Interviewer: The target is glutathione peroxidase from Ixodes, and the binder is a 63-residue minibinder.

The target sequence is: MLTLTFAAGFLFLGLAQANSDEGWKNAKSIYEFTALDIDGNKVDFNKYRDHVTLIVNVASKCTLTQEHYTKLSALYHKYSESKGLRIMAFPTNDFAKQEPWAEPEIKEFVKKQFNVTFDMFSKISVNGDNAHPLWKYLKERQPGFLFNAIKWNFTKFLVDKNGQPMKRYGPTDSFETIEADLLKYFEKTE

The starting design is: MTKEEIKEYVKEVLKQLSKEEAEKYVEPIIDYVVEVANSPDMTKEEIREMVKQLYELIVEEKQ

Folding the sequences together gives this model.
């Protein structure tokens, strides 16, 4: 008679997680989320603790692609070892269908064209009901101009060493500005 | 696309909004699209898609 109550308890625990449709609202940091990397492996974001992180939505077939991947790769090579910079790139097809490729093709493209060695994830949506919960959390914590939705490819979030989203950048914010902000956050102890 | 062509296209796509919404969104959207389109050269097709995507985001955010 009590076995049915036991099963219901497990279901309620699943609904509280940050990756759930409602659980992202209660997340205290990005470290409560998971996502699939570009190889399809689940990544626990606890690996990013104590690192300044740049989180970016990307696309392979955008006019902005060459400049942004080149500059992101340069930032990563400059600061990953020296300052602990991490970059988390999420392909999305949400904008003008400019990410049509499957993950193996995306992975090969960015490695060959831009020498990307930072963290590539599996393709997701960043807007709408089916947006990945991390992106719902990021948009809520760092609102956009006019509205919170991601407006185009290569929108970026700077996340501090405590997993708190601190800044949001559109595709036209200069990499000089982003780098200057990164340098400030590398030096913070909290 | 020229700034004037972008302005006319934004007004055309956003004319489906209510008068109050159009007053809120039209000029800021024009400014945003002009800024993004000039850094680097975007195709006319990309610019049109950006404007349509922004319209859809406005509609979806209301819901």
């Amino acid at each position: 008679m009590l076995t049915l109550t036991f099963a219901a308890g497990f279901l309620f625990l699943g609904l509280a997680q940050a990756n759930s449709d409602e659980g992202w609202k209660n997340a205290k940091s990005i470290y409560e989320f998971t996502a699939l990397d570009i190889d399809g492996n689940k990544v626990d974001f606890n690996k990013y603790r104590d690192h300044v992180t740049l989180i970016v939505n990307v696309a392979s077939k955008c006019t902005l692609t060459q400049e942004h991947y080149t500059k992101l790769s340069a930032l990563y090579h400059k600061y990953s070892e020296s300052k602990g910079l991490r970059i988390m790139a999420f392909p999305t097809n949400d904008f003008a269908k400019q990410e049509p490729w499957a993950e193996p093709e995306i992975k090969e493209f960015v490695k060959k064209q831009f020498n990307v060695t930072f963290d590539m994830f599996s393709k997701i949506s960043v807007n709408g009901d089916n947006a990945h919960p991390l992106w719902k959390y990021l948009k809520e914590r760092q609102p956009g101009f006019l509205f919170n939705a991601i407006k185009w490819n290569f929108t970026k979030f700077l996340v501090d060493k405590n997993g708190q989203p601190m800044k949001r950048y559109g595709p036209t914010d200069s990499f000089e500005t982003i780098e200057a902000d990164l340098l400030k956050y590398f030096e913070k102890t909290e | 696309m020229t700034k004037e062509e972008i302005k006319e296209y934004v007004k055309e796509v956003l004319k489906q909004l209510s008068k109050e919404e159009a007053e809120k969104y039209v000029e800021p959207i024009i400014d945003y699209v002009v800024e993004v389109a000039n850094s680097p050269d975007m195709t006319k097709e990309e610019i049109r898609e950006m404007v349509k995507q922004l319209y859809e985001l406005i509609v979806e955010e209301k819901q």

How does it sit?

Designer: Its second and third helices mostly face target loops. Binder Tyr25, Pro28, Ile29, Leu57, Ile58 and Glu61 gather around the target's hydrophobic Phe145, Leu146 and Phe147. Binder Met42 and Met50 meet target Trp152, while binder Glu35 hydrogen-bonds to target Thr172, and binder Glu46 to target Thr63 and Gln98. All structures and effects on binding here are computed predictions, not measurements.

Interviewer: Which direction does affinity move with glutamate 35 to lysine plus glutamate 61 to proline?

Designer: Sharply downward, as predicted, so the starting design remains the parent sequence. Binder Lys35 touches target Thr172 without the hydrogen bond. Pro61 gives up target Phe147 and a bond to the Asn148 backbone, and other hydrophobic contacts loosen. Proline may disturb helix 3, but this trial cannot separate the mutations.

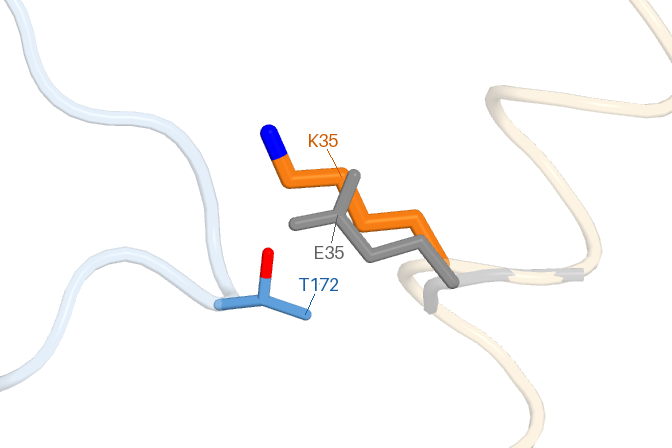
Glutamate 35 to lysine beside target Thr172, with the old side chain gray, the new one orange and the target blue. The close-ups each come from a single predicted structure, whose polar contacts are dashed; a bond that most other predictions lack is treated as absent in the text.

Interviewer: Say whether glutamate 46 to leucine hurts or helps binding.

Designer: It hurts predicted binding. On helix 3, binder Glu46 bonds to target Gln98 and to both the side chain and backbone of Thr63. Leucine cannot make those bonds and only grazes the target, suggesting that this spot prefers a polar partner.

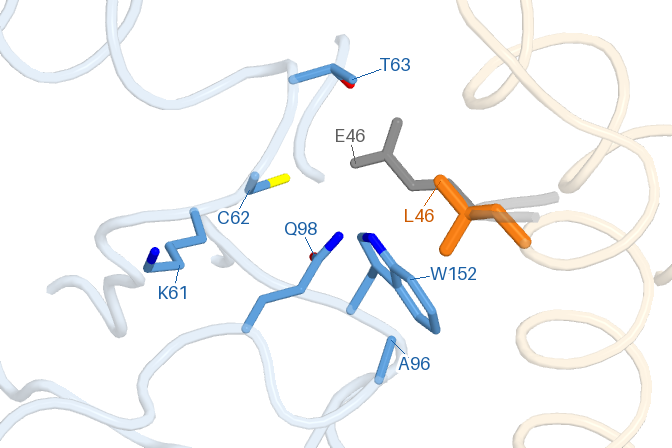
Glutamate 46 to leucine, with target Thr63, Ala96, Gln98 and Trp152.

Interviewer: Good or bad for binding: leucine 57 to glutamine?

Designer: Good, by prediction, and it enters the parent sequence. Binder Leu57, on helix 3, rests against target Asn127, Phe147 and Ala149. Glutamine keeps the latter two and adds a hydrogen bond to the backbone of target Ile150, plausibly anchoring that loop in a way leucine cannot. Binder Gln53 also gains a bond to the target's Asp94 backbone.

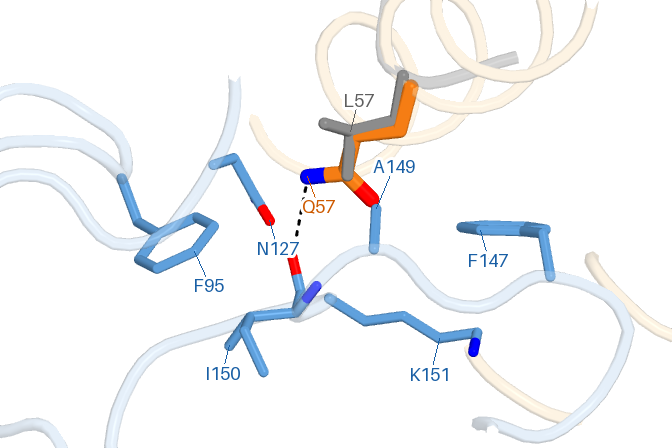
Leucine 57 to glutamine, with target Asn127, Phe147, Ala149 and Ile150.

Interviewer: Is the binder improved by glutamate 35 to lysine alone?

Designer: It appears not; predicted binding hardly changes, and Glu35 stays. Lysine still lies against target Thr172, so the lost hydrogen bond seems dispensable. That points toward proline as the trouble in the earlier pair, although the parent sequence differs.

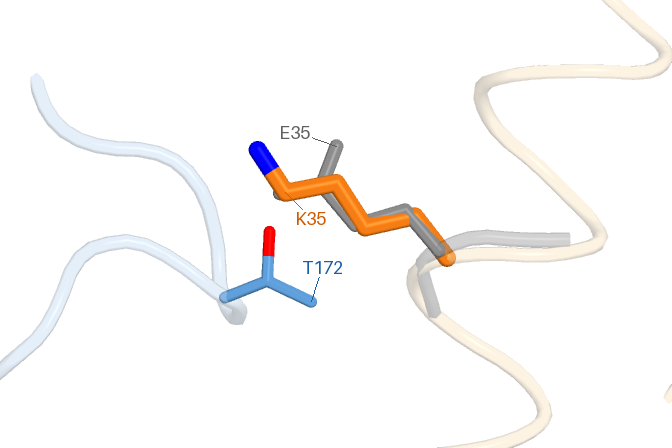
Glutamate 35 to lysine, with target Thr172.

Interviewer: Would proline 40 to glycine with glutamate 49 to valine be a step backward?

Designer: No, a predicted step forward, and both are kept. Binder Pro40 only brushes target Thr63, whereas Gly40 bonds to it through the backbone, perhaps because helix 2 can settle differently without the proline ring. Binder Val49 touches target Ala96 as glutamate does. Either mutation could be responsible.

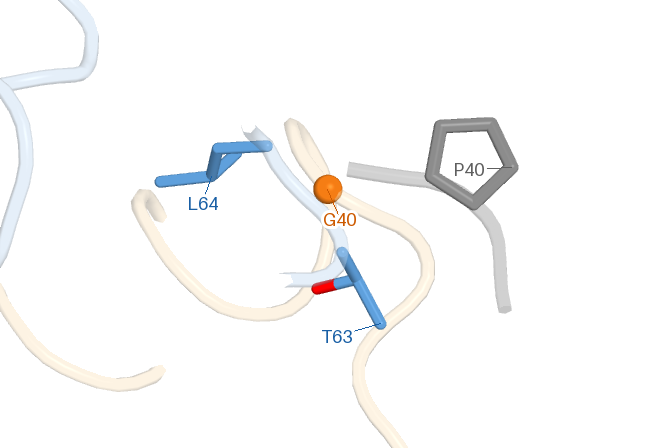
Proline 40 to glycine near target Thr63 and Leu64, with the old binder laid onto the new pose.

Interviewer: Which way does affinity go with isoleucine 58 to threonine?

Designer: Far downward, in the prediction. Binder Thr58 retains target Phe147 and even reaches Leu146, but binder Gln57 loses its bond to target Ile150. A smaller, more polar side chain probably supports this hydrophobic patch less well.

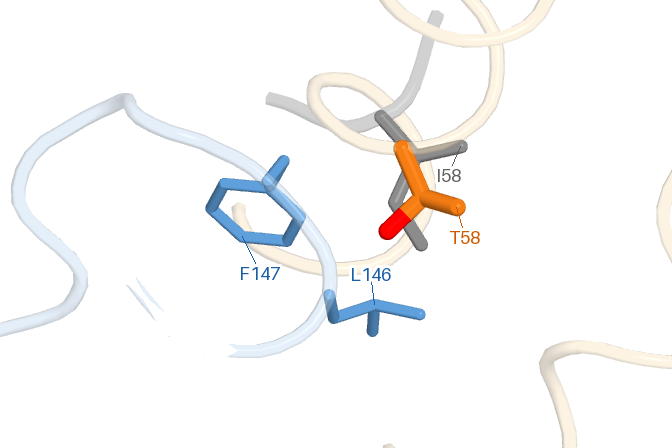
Isoleucine 58 to threonine, with target Leu146 and Phe147.

Interviewer: Does tyrosine 25 to tryptophan, together with isoleucine 58 to tryptophan, hurt or help?

Designer: It hurts modelled binding. Binder Trp25 scarcely reaches target Leu146, where tyrosine rests against it. Binder Trp58 keeps target Phe147, but Gln57's bond to the target backbone goes. The larger rings may fit poorly, though neither is tested alone.

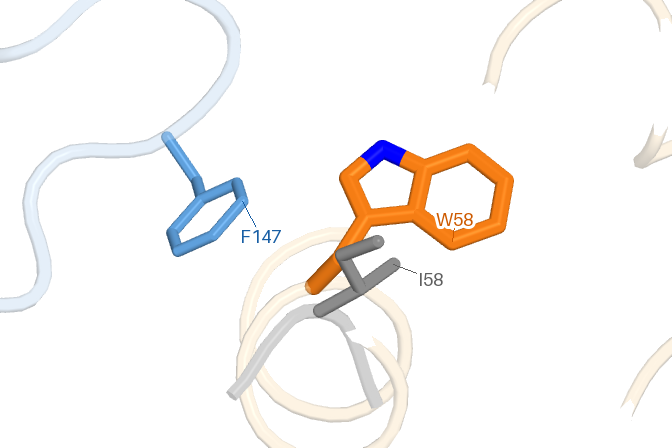
Isoleucine 58 to tryptophan, with target Phe147.

Interviewer: Good or bad: glutamate 61 to arginine?

Designer: Bad for predicted binding. Near the end of helix 3, binder Glu61 touches target Phe147 and Asn148 and bonds to the latter's backbone. Arginine finds no stable contact. Its length and positive charge may be unwelcome here, which is a separate matter from losing the bond.

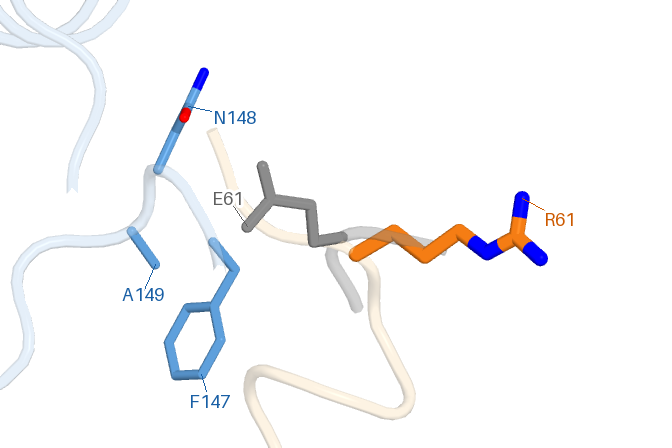
Glutamate 61 to arginine, with target Phe147, Asn148 and Ala149.

Interviewer: Is the binder improved by glutamate 46 to lysine?

Designer: It appears not; computed binding worsens greatly. Binder Glu46 touches target Thr63 and bonds to Gln98, while lysine merely skims Gln98 and Trp152. Contacts with target Phe145, Leu146 and Ile150 suffer too. Together with leucine, this suggests a preference for an acidic hydrogen-bond acceptor.

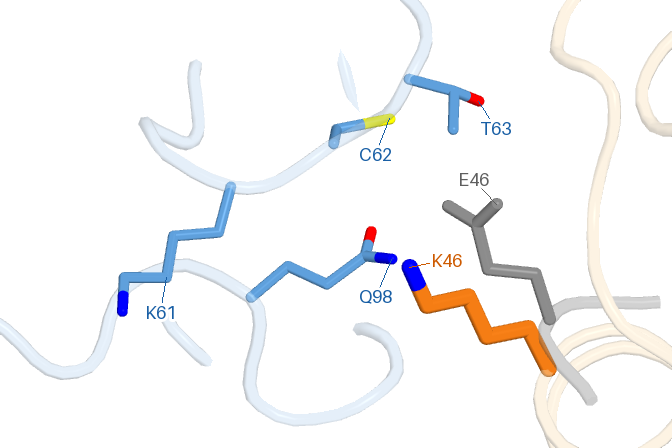
Glutamate 46 to lysine, with target Lys61, Cys62, Thr63 and Gln98.

Interviewer: Would serine 39 to histidine with glutamate 46 to aspartate be a step backward?

Designer: No, a step forward in predicted binding, and both join the parent sequence. Binder Ser39 hardly reaches the target from helix 2, whereas histidine lies against target Glu67 and Thr172 and bonds to Glu67. Binder Asp46 keeps the charge and the bond to target Gln98. Histidine's reach is an attractive explanation, but the trial does not isolate it.

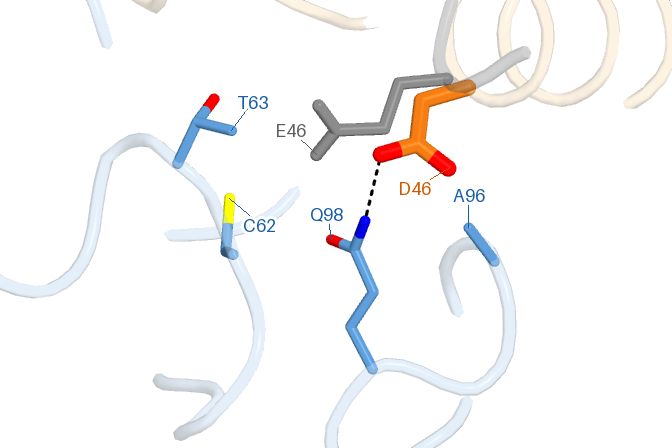
Glutamate 46 to aspartate, with target Thr63, Ala96 and Gln98.

Interviewer: Where does affinity move with methionine 50 to leucine plus glutamine 57 to leucine?

Designer: Steeply downward, the prediction says. Binder Leu50 still meets target Trp152. Leu57 keeps target Phe147 and Ala149 but cannot bond to Ile150. That fits the earlier gain from glutamine, although the methionine's replacement may also cost something.

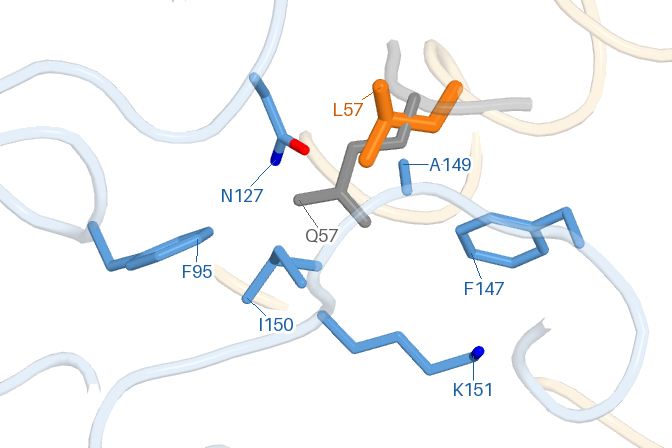
Glutamine 57 to leucine, with target Phe147, Ala149 and Ile150.

Interviewer: Say whether glutamate 35 to tyrosine hurts or helps.

Designer: It is predicted to hurt. Tyrosine loses the bond and most of the contact with target Thr172. Binder Val36 also leaves that threonine, and binder His39 loses target Glu67. Since lysine is tolerated without the bond, the likelier problem is a bulky ring unsettling its neighbours on helix 2.

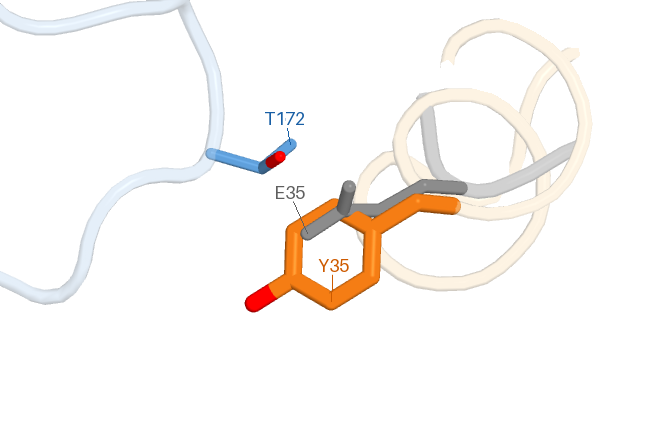
Glutamate 35 to tyrosine, with target Thr172.

Interviewer: Good or bad: glutamate 60 to valine with glutamate 61 to lysine?

Designer: Very bad for expected binding. Binder Glu60 only grazes target Gly128 and Asp129, while Glu61 engages target Phe147 and Asn148. Neither replacement holds a contact, and the bond to target Ile150 disappears. Lysine echoes arginine here, hinting at a charge problem, but valine may contribute.

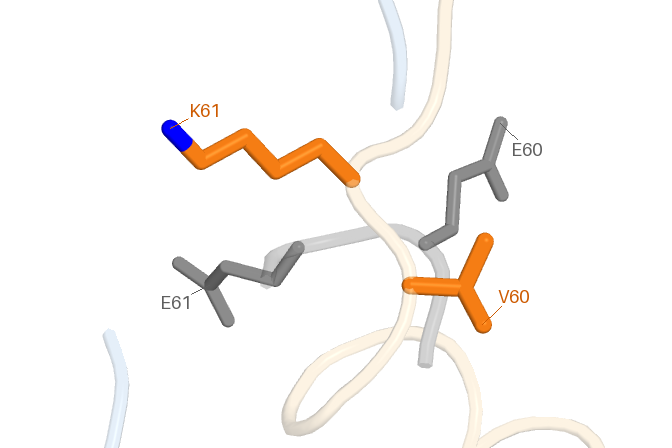
Glutamate 61 to lysine and glutamate 60 to valine, with the old binder laid onto the new pose and no target residue close enough to draw.

Interviewer: Is the binder improved by tyrosine 32 to glutamine with glutamate 61 to leucine?

Designer: It appears not; predicted binding is much worse. Binder position 32, on helix 2, trades target Lys151 for Phe145. Leu61 keeps target Phe147 but loses Asn148, and the bond to target Ile150 goes. Removing an aromatic surface from the target's lysine could matter, though the two effects are entangled.

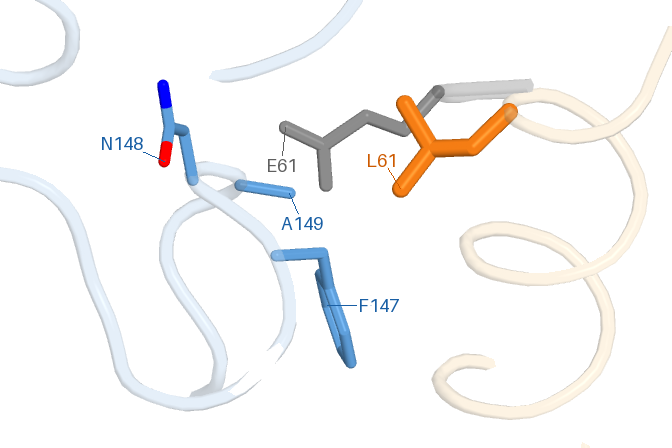
Glutamate 61 to leucine, with target Phe147, Asn148 and Ala149.

Interviewer: Would aspartate 46 to asparagine with glutamine 53 to lysine be a step backward?

Designer: Yes, a large one, as modelled. Binder Asn46 resembles aspartate in size but lacks its charge and loses the bond to target Gln98. Binder Gln53 bonds to the backbones of target Asp94 and Ala96; lysine keeps only the first and touches target Phe95. This fits an acid preference at binder position 46 without proving it.

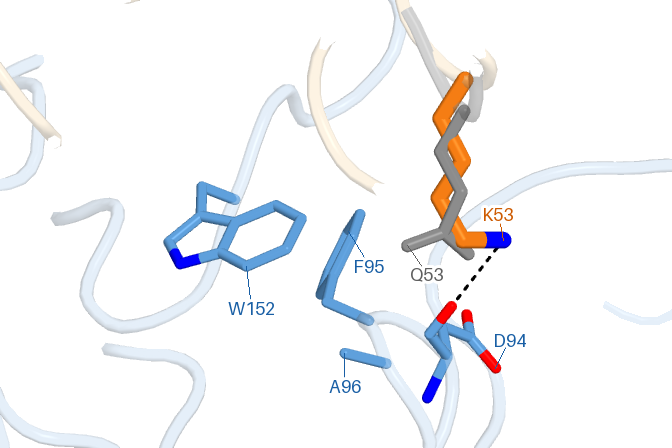
Glutamine 53 to lysine, with target Asp94, Phe95, Ala96 and Trp152.

Interviewer: Which direction does affinity take with histidine 39 to tyrosine plus glutamate 60 to glutamine?

Designer: Strongly downward, by prediction. Binder Tyr39 keeps histidine's contacts, including the bond to target Glu67, and adds target Leu64. Binder Gln60 gives up only a faint contact. These local changes don't explain the drop, though farther away the bond to target Ile150 is lost again.

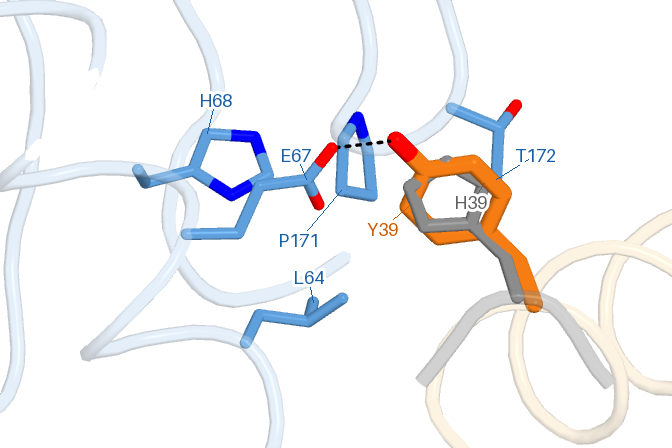
Histidine 39 to tyrosine, with target Leu64, Glu67 and Thr172.

Interviewer: Does methionine 42 to phenylalanine, with glutamate 61 to glutamine, hurt or help?

Designer: It hurts predicted binding badly. In the binder's loop, Met42 rests on target Trp152, whereas phenylalanine lies against target Thr63 and Leu64. Binder Gln61 retains target Phe147 but loses Asn148. Leaving the tryptophan may be costly, but neither mutation is isolated.

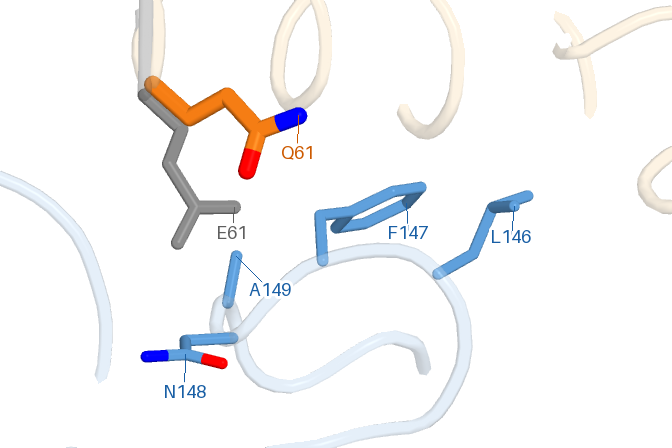
Glutamate 61 to glutamine, with target Leu146, Phe147, Asn148 and Ala149.

Interviewer: Good or bad: glutamate 61 to alanine?

Designer: Neither; predicted binding is about the same, and the parent sequence keeps Glu61. Alanine loses the bond to target Asn148 and only brushes Phe147, so those contacts seem inessential. The other losses involving this position more likely reflect the particular replacement or its companion mutation.

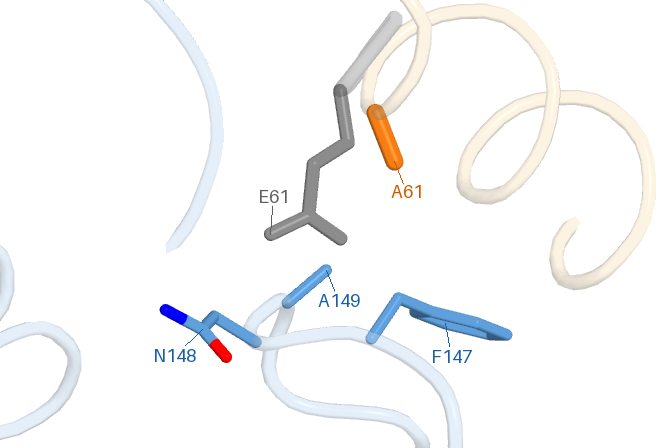
Glutamate 61 to alanine, with target Phe147, Asn148 and Ala149.

Interviewer: Which design comes out best?

Designer: The one combining serine 39 to histidine, proline 40 to glycine, glutamate 46 to aspartate, glutamate 49 to valine and leucine 57 to glutamine. It is predicted to bind far better than the start, with a confidently modelled interface.

Its sequence is: MTKEEIKEYVKEVLKQLSKEEAEKYVEPIIDYVVEVANHGDMTKEDIRVMVKQLYEQIVEEKQ

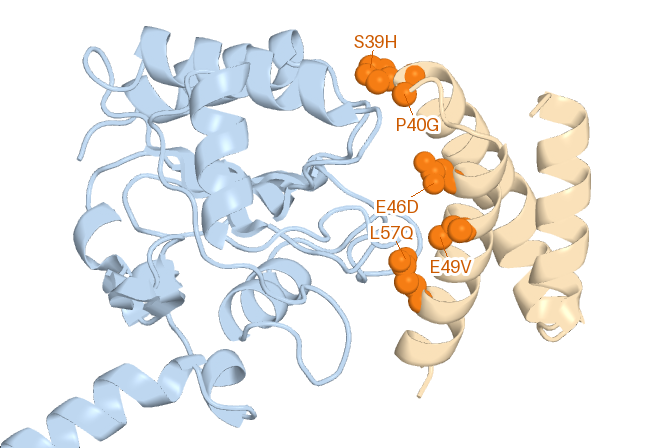
The whole final complex, with the target pale blue, the binder pale orange and side chains that differ from the start as orange spheres.

Interviewer: What does this target want from a binder?

Designer: The predictions favor hydrophobic cover with well-placed hydrogen bonds. Binder Tyr25, Pro28, Ile29 and Ile58 cover target Phe145 through Phe147. Binder Tyr32 and Leu54 meet target Lys151, and Met42 and Met50 meet target Trp152.

The clearest polar preference is glutamine at binder position 57, whose bond to the target's Ile150 backbone vanishes in many poorer designs. Position 46 favors an acid facing target Gln98, and binder Gln53 supplies further bonds to the target backbone. Binder His39 and Gly40 reach target Glu67 and Thr63, though each is supported only as half of a pair.

On the binder, the predictions discourage leucine or lysine at 46, threonine at 58, tyrosine at 35, arginine at 61, and paired tryptophans at 25 and 58. They tolerate losing the hydrogen bonds at 35 and 61, so a bond's presence alone does not show that it matters.